# Side-chain preferences at a helical surface of a tail assembly chaperone

A lone tyrosine supplies the only aromatic ring at this site on the target, a tail assembly chaperone. Around it, helices present aliphatic, polar and charged side chains to a 72-residue minibinder. All structures and binding outcomes here are predictions, untested by experiment.

Target sequence: MEKKQIVTVYQDVKNILYDVRNKAYITGNSRKASGAANYEAGSKMQASEDTEEDDQLKRSLTTYFTGLKSKLGEYLDEDTTTTNNLITQIIEDEGILKLAFRLPTNYNNASADALGAGIHAYLVDMVLADWFTITNPTDVKSYIDHATVQLEDVKAALYKRSRPTRPTRPKFPKPEEETPSNP

Starting binder: SKKERRIKKLIRQIKRVIRYIKRAMKLLAEAIKAAKDGDKDNKPLIDFLIFRIMMLTQRLKSLIKELKKAKS

Computed backbone of the complex, before any changes:
């Protein structure tokens, strides 16, 4: 039985969607004319959206959070299905996305902020890419390429260690932690 | 009527999803062509577009089911 720790990352849906809307507004201004970039325009964009646009962004976020769980599956705690399936509950403005990672005990916990920042940036990029397939298709590739870099940074942060520590139980070269007998 | 407004709303949503699928398919075709021309760093974009089309197709099927239910 190998010792592991749970490192949990939380993401506020409100903050992700705020950044998405703000970046979409700024990008829209750059594409048309360079005369009207101000803070109030981001507010107007949100206030003028009907429920269909809001629903689209929330569905997009649900989609790419679910995809992120698949991409990080080897690091996720298999015993925490409800936590890893927060999307099945509700994507709401006050919602929180939760990822529970099962990591070695020598994991560098100072890297948890880097995990959160990278996951945030990844989700923002993916939701923007999704939105821009409709409104700004020429930029879609650049958002996907940036999201790919963010995902690689997240994976690198998952590997960070607090101190140089050799594995204390080397008989199992890969983590063969005992699976919970029951979920 | 309330039933007619719901049906009208569902038809509008279906038309929009179909338009989004067509646009994503066009982008996918362009990304695949660019990859064949030797631009191999298009794999993330291609994977993204395939997944998006899959999810939009699932939403389209759900909306069609709701429309049939609303008409009955």
């Amino acid at each position: 039985m190998e010792k592991k720790q749970i490192v949990t990352v939380y993401q506020d849906v409100k903050n992700i969607l705020y950044d998405v809307r703000n970046k979409a507004y700024i990008t829209g201004n750059s594409r048309k004319a360079s005369g009207a970039a101000n803070y109030e325009a981001g507010s107007k964009m949100q206030a003028s959206e009907d429920t269909e646009e809001d629903d689209q962004l929330k569905r997009s976020l649900t989609t790419y959070f679910t995809g992120l769980k698949s991409k990080l599956g080897e690091y996720l705690d298999e015993d925490t299905t409800t936590t890893n399936n927060l999307i099945t509950q509700i994507i709401e403005d006050e919602g929180i996305l939760k990822l529970a990672f099962r990591l070695p005990t020598n994991y560098n916990n100072a890297s948890a902020d880097a995990l959160g920042a990278g996951i945030h940036a990844y989700l923002v990029d993916m939701v923007l890419a999704d939105w821009f397939t409709i409104t700004n298709p020429t930029d879609v590739k650049s958002y996907i390429d940036h999201a790919t870099v963010q995902l690689e940074d997240v994976k690198a942060a998952l590997y960070k260690r607090s101190r140089p520590t050799r594995p204390t139980r080397p008989k199992f070269p890969k983590p063969e932690e005992e699976t919970p007998s029951n979920p | 009527s309330k039933k007619e407004r719901r049906i009208k709303k569902l038809i509008r949503q279906i038309k929009r999803v179909i338009r989004y699928i067509k646009r994503a398919m066009k982008l996918l075709a362009e990304a695949i062509k660019a990859a064949k021309d030797g631009d191999k760093d298009n794999k993330p974009l291609i994977d993204f577009l395939i997944f998006r089309i899959m999810m939009l197709t699932q939403r389209l099927k759900s909306l069609i089911k709701e429309l049939k239910k609303a008409k009955s």

Each variant is compared with the parent sequence, the best design so far.

## 1. Positions 16, 48, 49 and 52

Following R to K at position 16, F to Y at 48, L to I at 49 and R to F at 52, predicted binding is essentially unaltered. The binder's first helix loses its salt bridge from position 16 to target E52. On the second helix, F52 gives up arginine's salt bridge to target D130 but packs there and against I134. Y48 leaves target Y64 and hydrogen-bonds to T133 and the backbone of A129 and D130. Gains may offset losses, and the starting binder remains the parent.

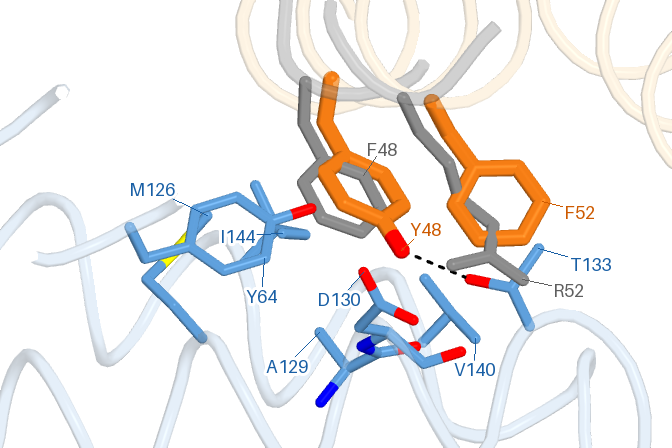
F to Y at 48 and R to F at 52 near target Y64, D130 and T133, with old side chains gray, new ones orange and target residues blue. Only one of the repeated predictions is pictured each time, with dashes for its possible hydrogen bonds; the text counts only contacts that most of the models share.

## 2. Positions 27, 48, 52 and 59

With L to V at position 27, F to L at 48, R to K at 52 and R to W at 59, predicted binding comes out far weaker. Binder L48 no longer reaches target M126, D130 or V140, and V27 loses target T133. Binder K52 keeps the salt bridge but also loses T133. Thinner packing is a plausible cause.

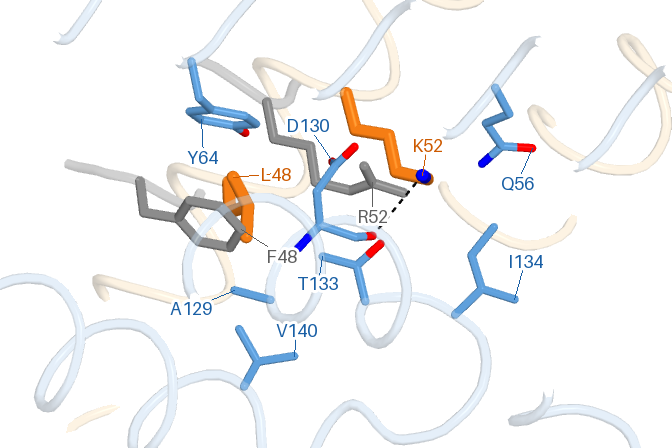
F to L at 48 and R to K at 52 near target Y64, D130 and T133.

## 3. Positions 9, 13, 27 and 48

Once K to D at position 9, Q to I at 13, L to H at 27 and F to L at 48 are made, the binder is expected to grip far more loosely. Binder L48 loses target Y64, M126, D130 and V140, and both salt bridges to target E52 disappear. New contacts, including a hydrogen bond from binder H27 to the target's I134 backbone, apparently cannot compensate.

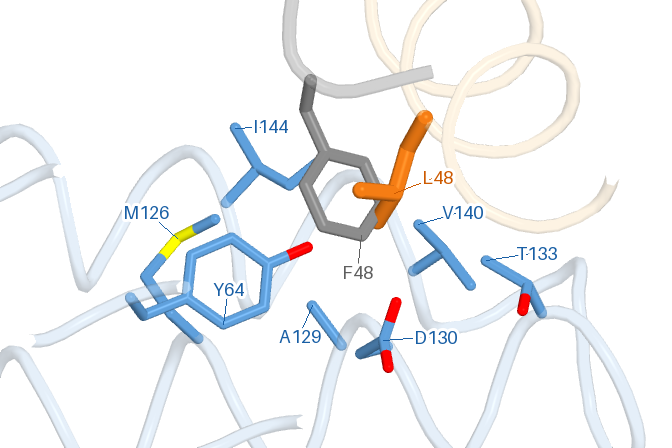
F to L at 48 near target Y64, M126 and V140.

## 4. Position 48

With F to H at position 48, the binder may well bind less avidly, according to the prediction. Histidine retains target Y64, M126 and I144 but loses A129, D130, T133 and V140. A smaller, more polar ring probably fills this largely hydrophobic pocket less well.

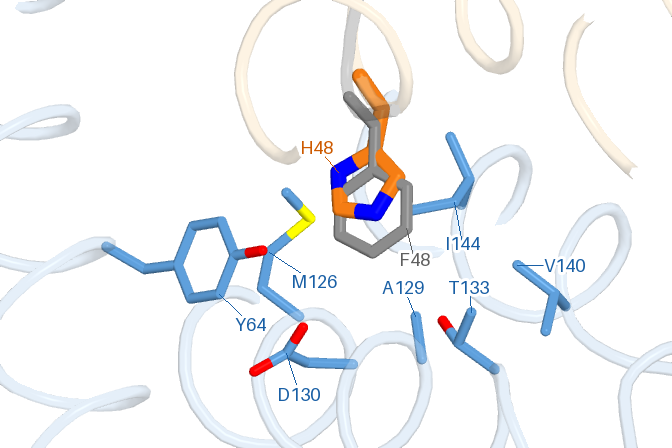
F to H at 48 near target Y64, M126 and I144.

## 5. Position 48

Once F to L at position 48 is introduced alone, the modelled interaction weakens sharply, and the binder cannot be placed reliably. Leucine is hydrophobic but lacks a broad, flat ring, so the pocket seems to require size and shape as well. This edit could account for much of the loss in variants 2 and 3.

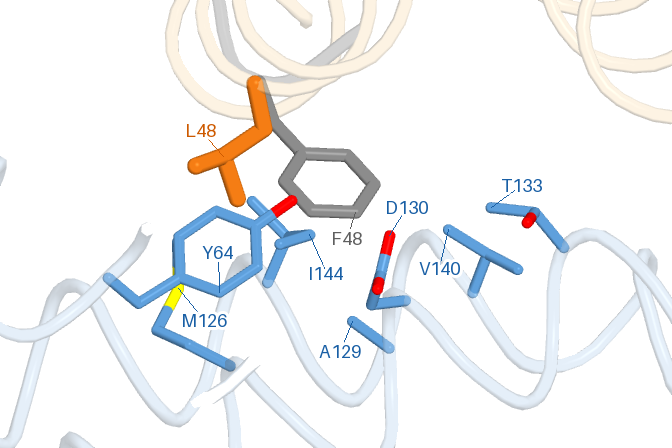
F to L at 48, overlaid on the parent's pose, near target Y64, M126 and I144.

## 6. Positions 20, 44, 47 and 59

Computation suggests better binding after Y to D at position 20, P to Y at 44, D to E at 47 and R to Y at 59. The binder's R59 lies close to the target's own R59, and tyrosine replaces that like-charge pairing with a hydrogen bond. Binder Y44 packs against target T148, D20 keeps target I134 but loses Q56, and E47 finds no stable partner. Relief of repulsion is a reasonable explanation, though no edit is isolated. This variant becomes the parent.

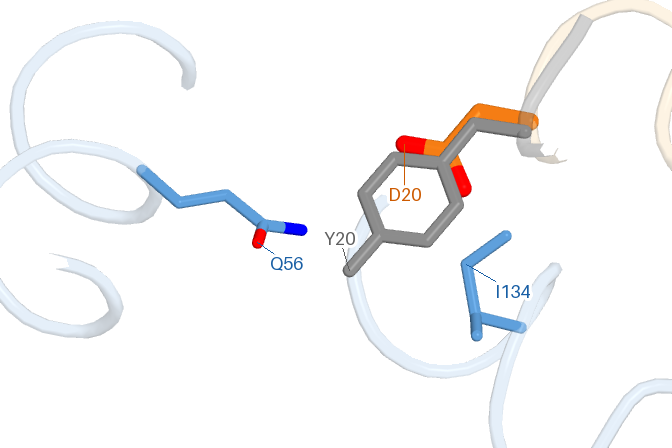
Y to D at 20 near target Q56 and I134.

## 7. Position 51

Following F to Y at position 51, predicted binding is enhanced. The ring still rests on target T63 and Y64, and the residue now also packs against G67 and hydrogen-bonds to the backbone of T63 and G67. Glycine leaves the helix backbone exposed, which probably suits the added hydroxyl. The edit is carried forward.

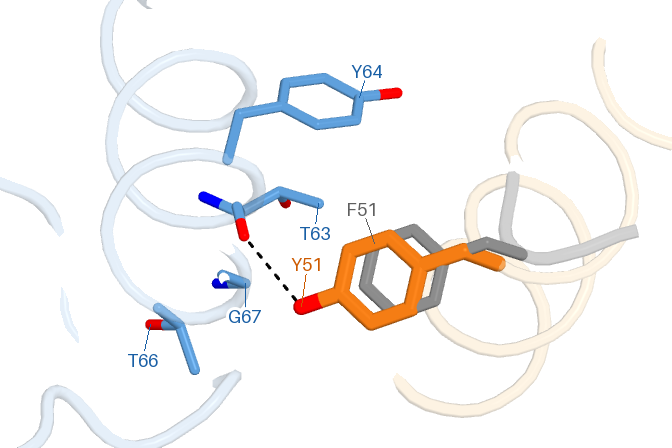
F to Y at 51 near target T63, Y64 and G67.

## 8. Positions 27, 41, 45 and 51

With L to M at position 27, D to N at 41, L to I at 45 and Y to S at 51, computed binding comes out far weaker. Binder S51 only grazes target T63 and Y64, its hydroxyl presumably too short-reaching to replace tyrosine's. Binder N41 loses a backbone hydrogen bond to target K141, which may also contribute, while M27 and I45 preserve their packing.

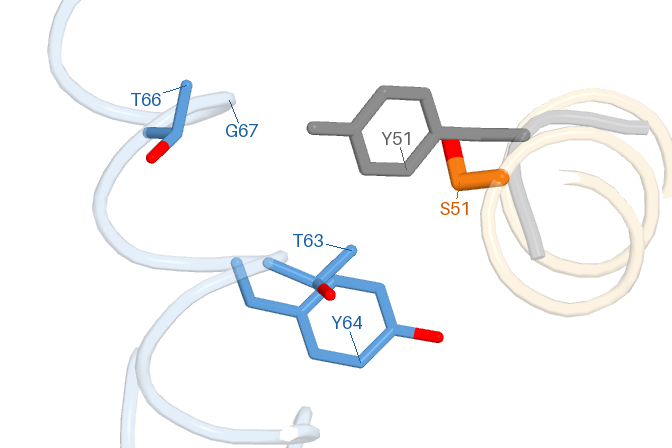
Y to S at 51 near target T63, Y64 and G67.

## 9. Positions 16, 27, 45 and 48

Once R to N at position 16, L to M at 27, L to F at 45 and F to L at 48 are made, the predicted grip is far looser. No dependable pose emerges. The binder's L48 could suffice to explain this, and N16 also lacks the charge that pairs with target E52.

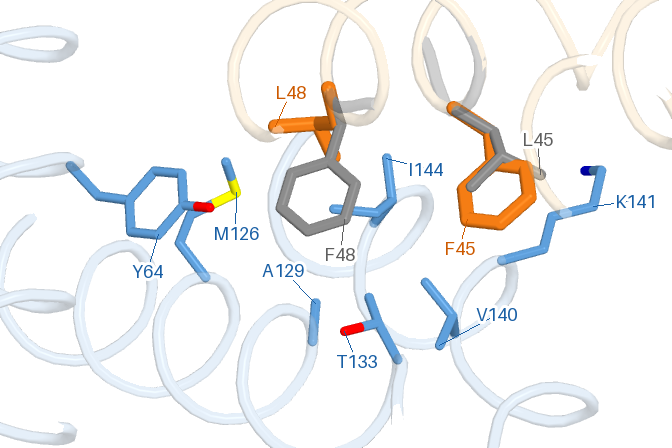
F to L at 48 and L to F at 45, overlaid on the parent's pose, near target Y64, K141 and I144.

## 10. Positions 17, 19, 29 and 44

With V to T at position 17, R to Y at 19, A to G at 29 and Y to P at 44, the binder is expected to bind much as before. Binder P44 only brushes target T148, while Y19 gains packing on target I134. Positions 17 and 29 make no lasting contact. The binder's Y44 thus appears dispensable in this combination, and the parent is retained.

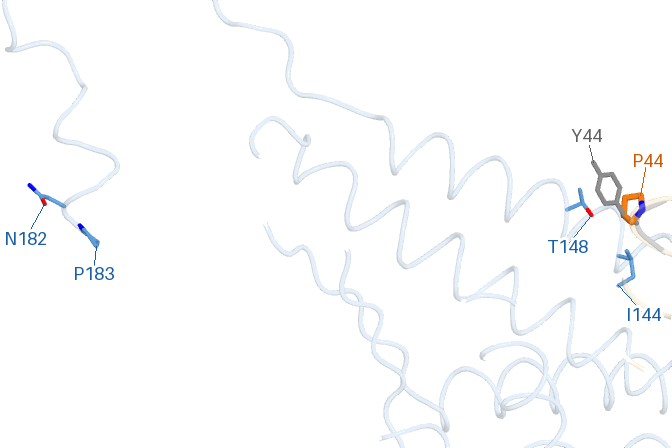
Y to P at 44 near target I144 and T148.

## 11. Positions 42, 44, 48 and 52

Once N to D at position 42, Y to Q at 44, F to Y at 48 and R to F at 52 are introduced, the modelled interaction weakens greatly. The binding pose becomes uncertain. Variant 1 tolerates the same edits at 48 and 52, so the accompanying edits or the changed parent probably matter.

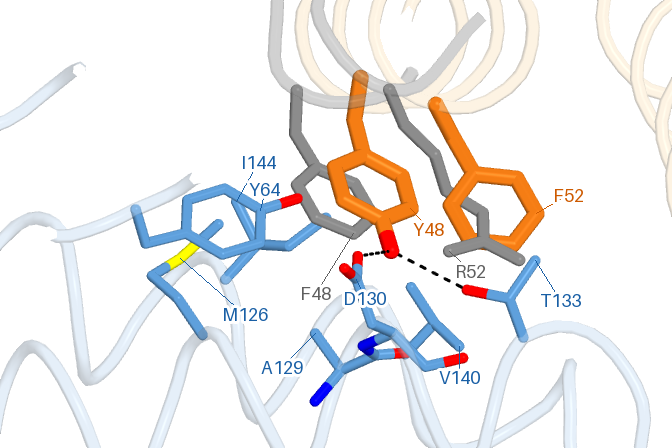
F to Y at 48 and R to F at 52 near target Y64, D130 and T133.

## 12. Position 42

For N to Q at position 42, computation suggests much poorer binding. No reliable pose is found, although the parent's N42 has only marginal contact with target K141. Contacts do not explain this result. Asparagine may help shape the binder's loop, which would also fit variant 11.

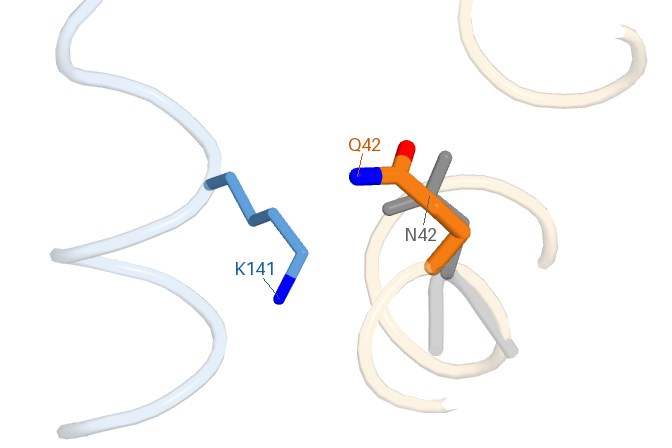
N to Q at 42, overlaid on the parent's pose, near target K141.

## 13. Positions 20, 27, 48 and 52

Following D to Y at position 20, L to R at 27, F to I at 48 and R to T at 52, predicted binding is greatly reduced. The binder has no convincing placement. It loses both the pocket-filling ring and the charge that pairs with target D130, and either loss may contribute.

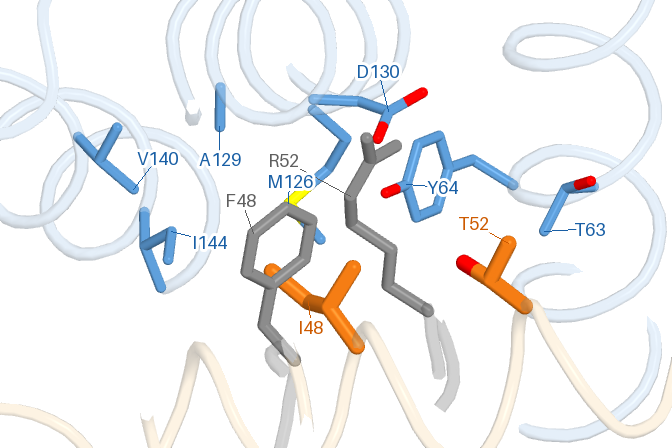
F to I at 48 and R to T at 52 near target Y64, M126 and D130.

## 14. Position 29

With A to G at position 29, computed binding comes out about equal to the parent's. Neither residue engages the target, and the first helix seemingly tolerates glycine's flexibility here. The edit is not kept.

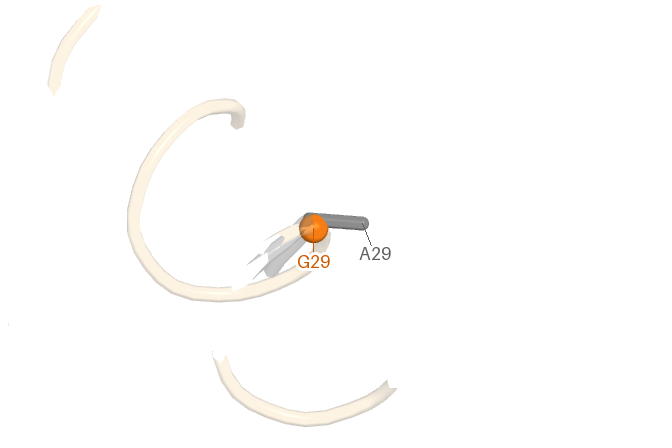
A to G at 29, with no target residue near enough to draw.

## 15. Position 45

Once L to E at position 45 is made, the binder is predicted to grip far more loosely. Leucine packs against target K141, but glutamate yields no trustworthy pose despite its complementary charge. The useful partner is probably the lysine's hydrocarbon stem.

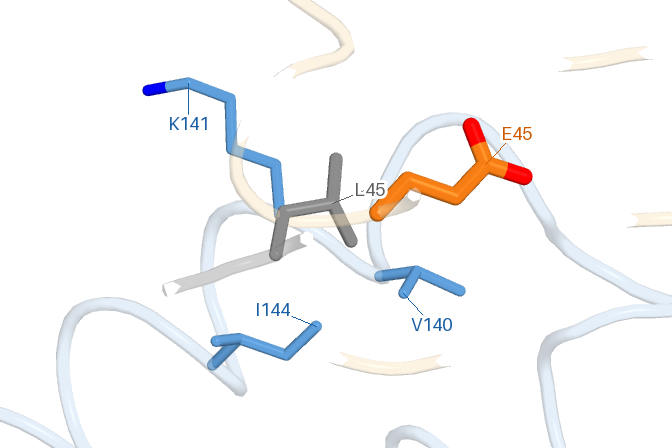
L to E at 45 near target V140, K141 and I144.

## What the predictions favor

The best design is variant 7, which carries the edits of variant 6 and is predicted to bind better than the start.

Final binder: SKKERRIKKLIRQIKRVIRDIKRAMKLLAEAIKAAKDGDKDNKYLIEFLIYRIMMLTQYLKSLIKELKKAKS

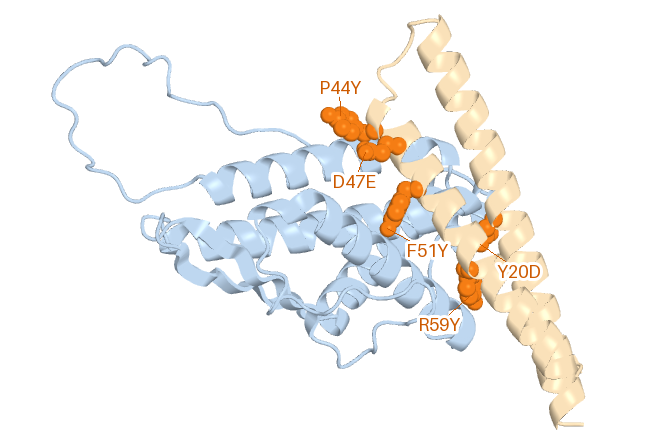
The final complex, with the target pale blue, the binder pale orange and side chains that differ from the start as orange spheres.

The predictions favor a large aromatic at binder position 48, preferably phenylalanine, in the pocket bounded by target Y64, M126, A129, V140 and I144. They also favor tyrosine at 51, reaching the target backbone at T63 and G67, and leucine at 45, against target K141.

Less direct evidence supports binder Y59 opposite target R59, L27 on target T133 and P137, and R52 paired with target D130. The final model also has salt bridges from binder R12 and R16 to target E52, and from binder E47 to target K71.

The predictions argue against leucine or histidine at binder position 48, glutamate at 45, replacing N42 and, more tentatively, a small residue at 51 or a positive charge at 59.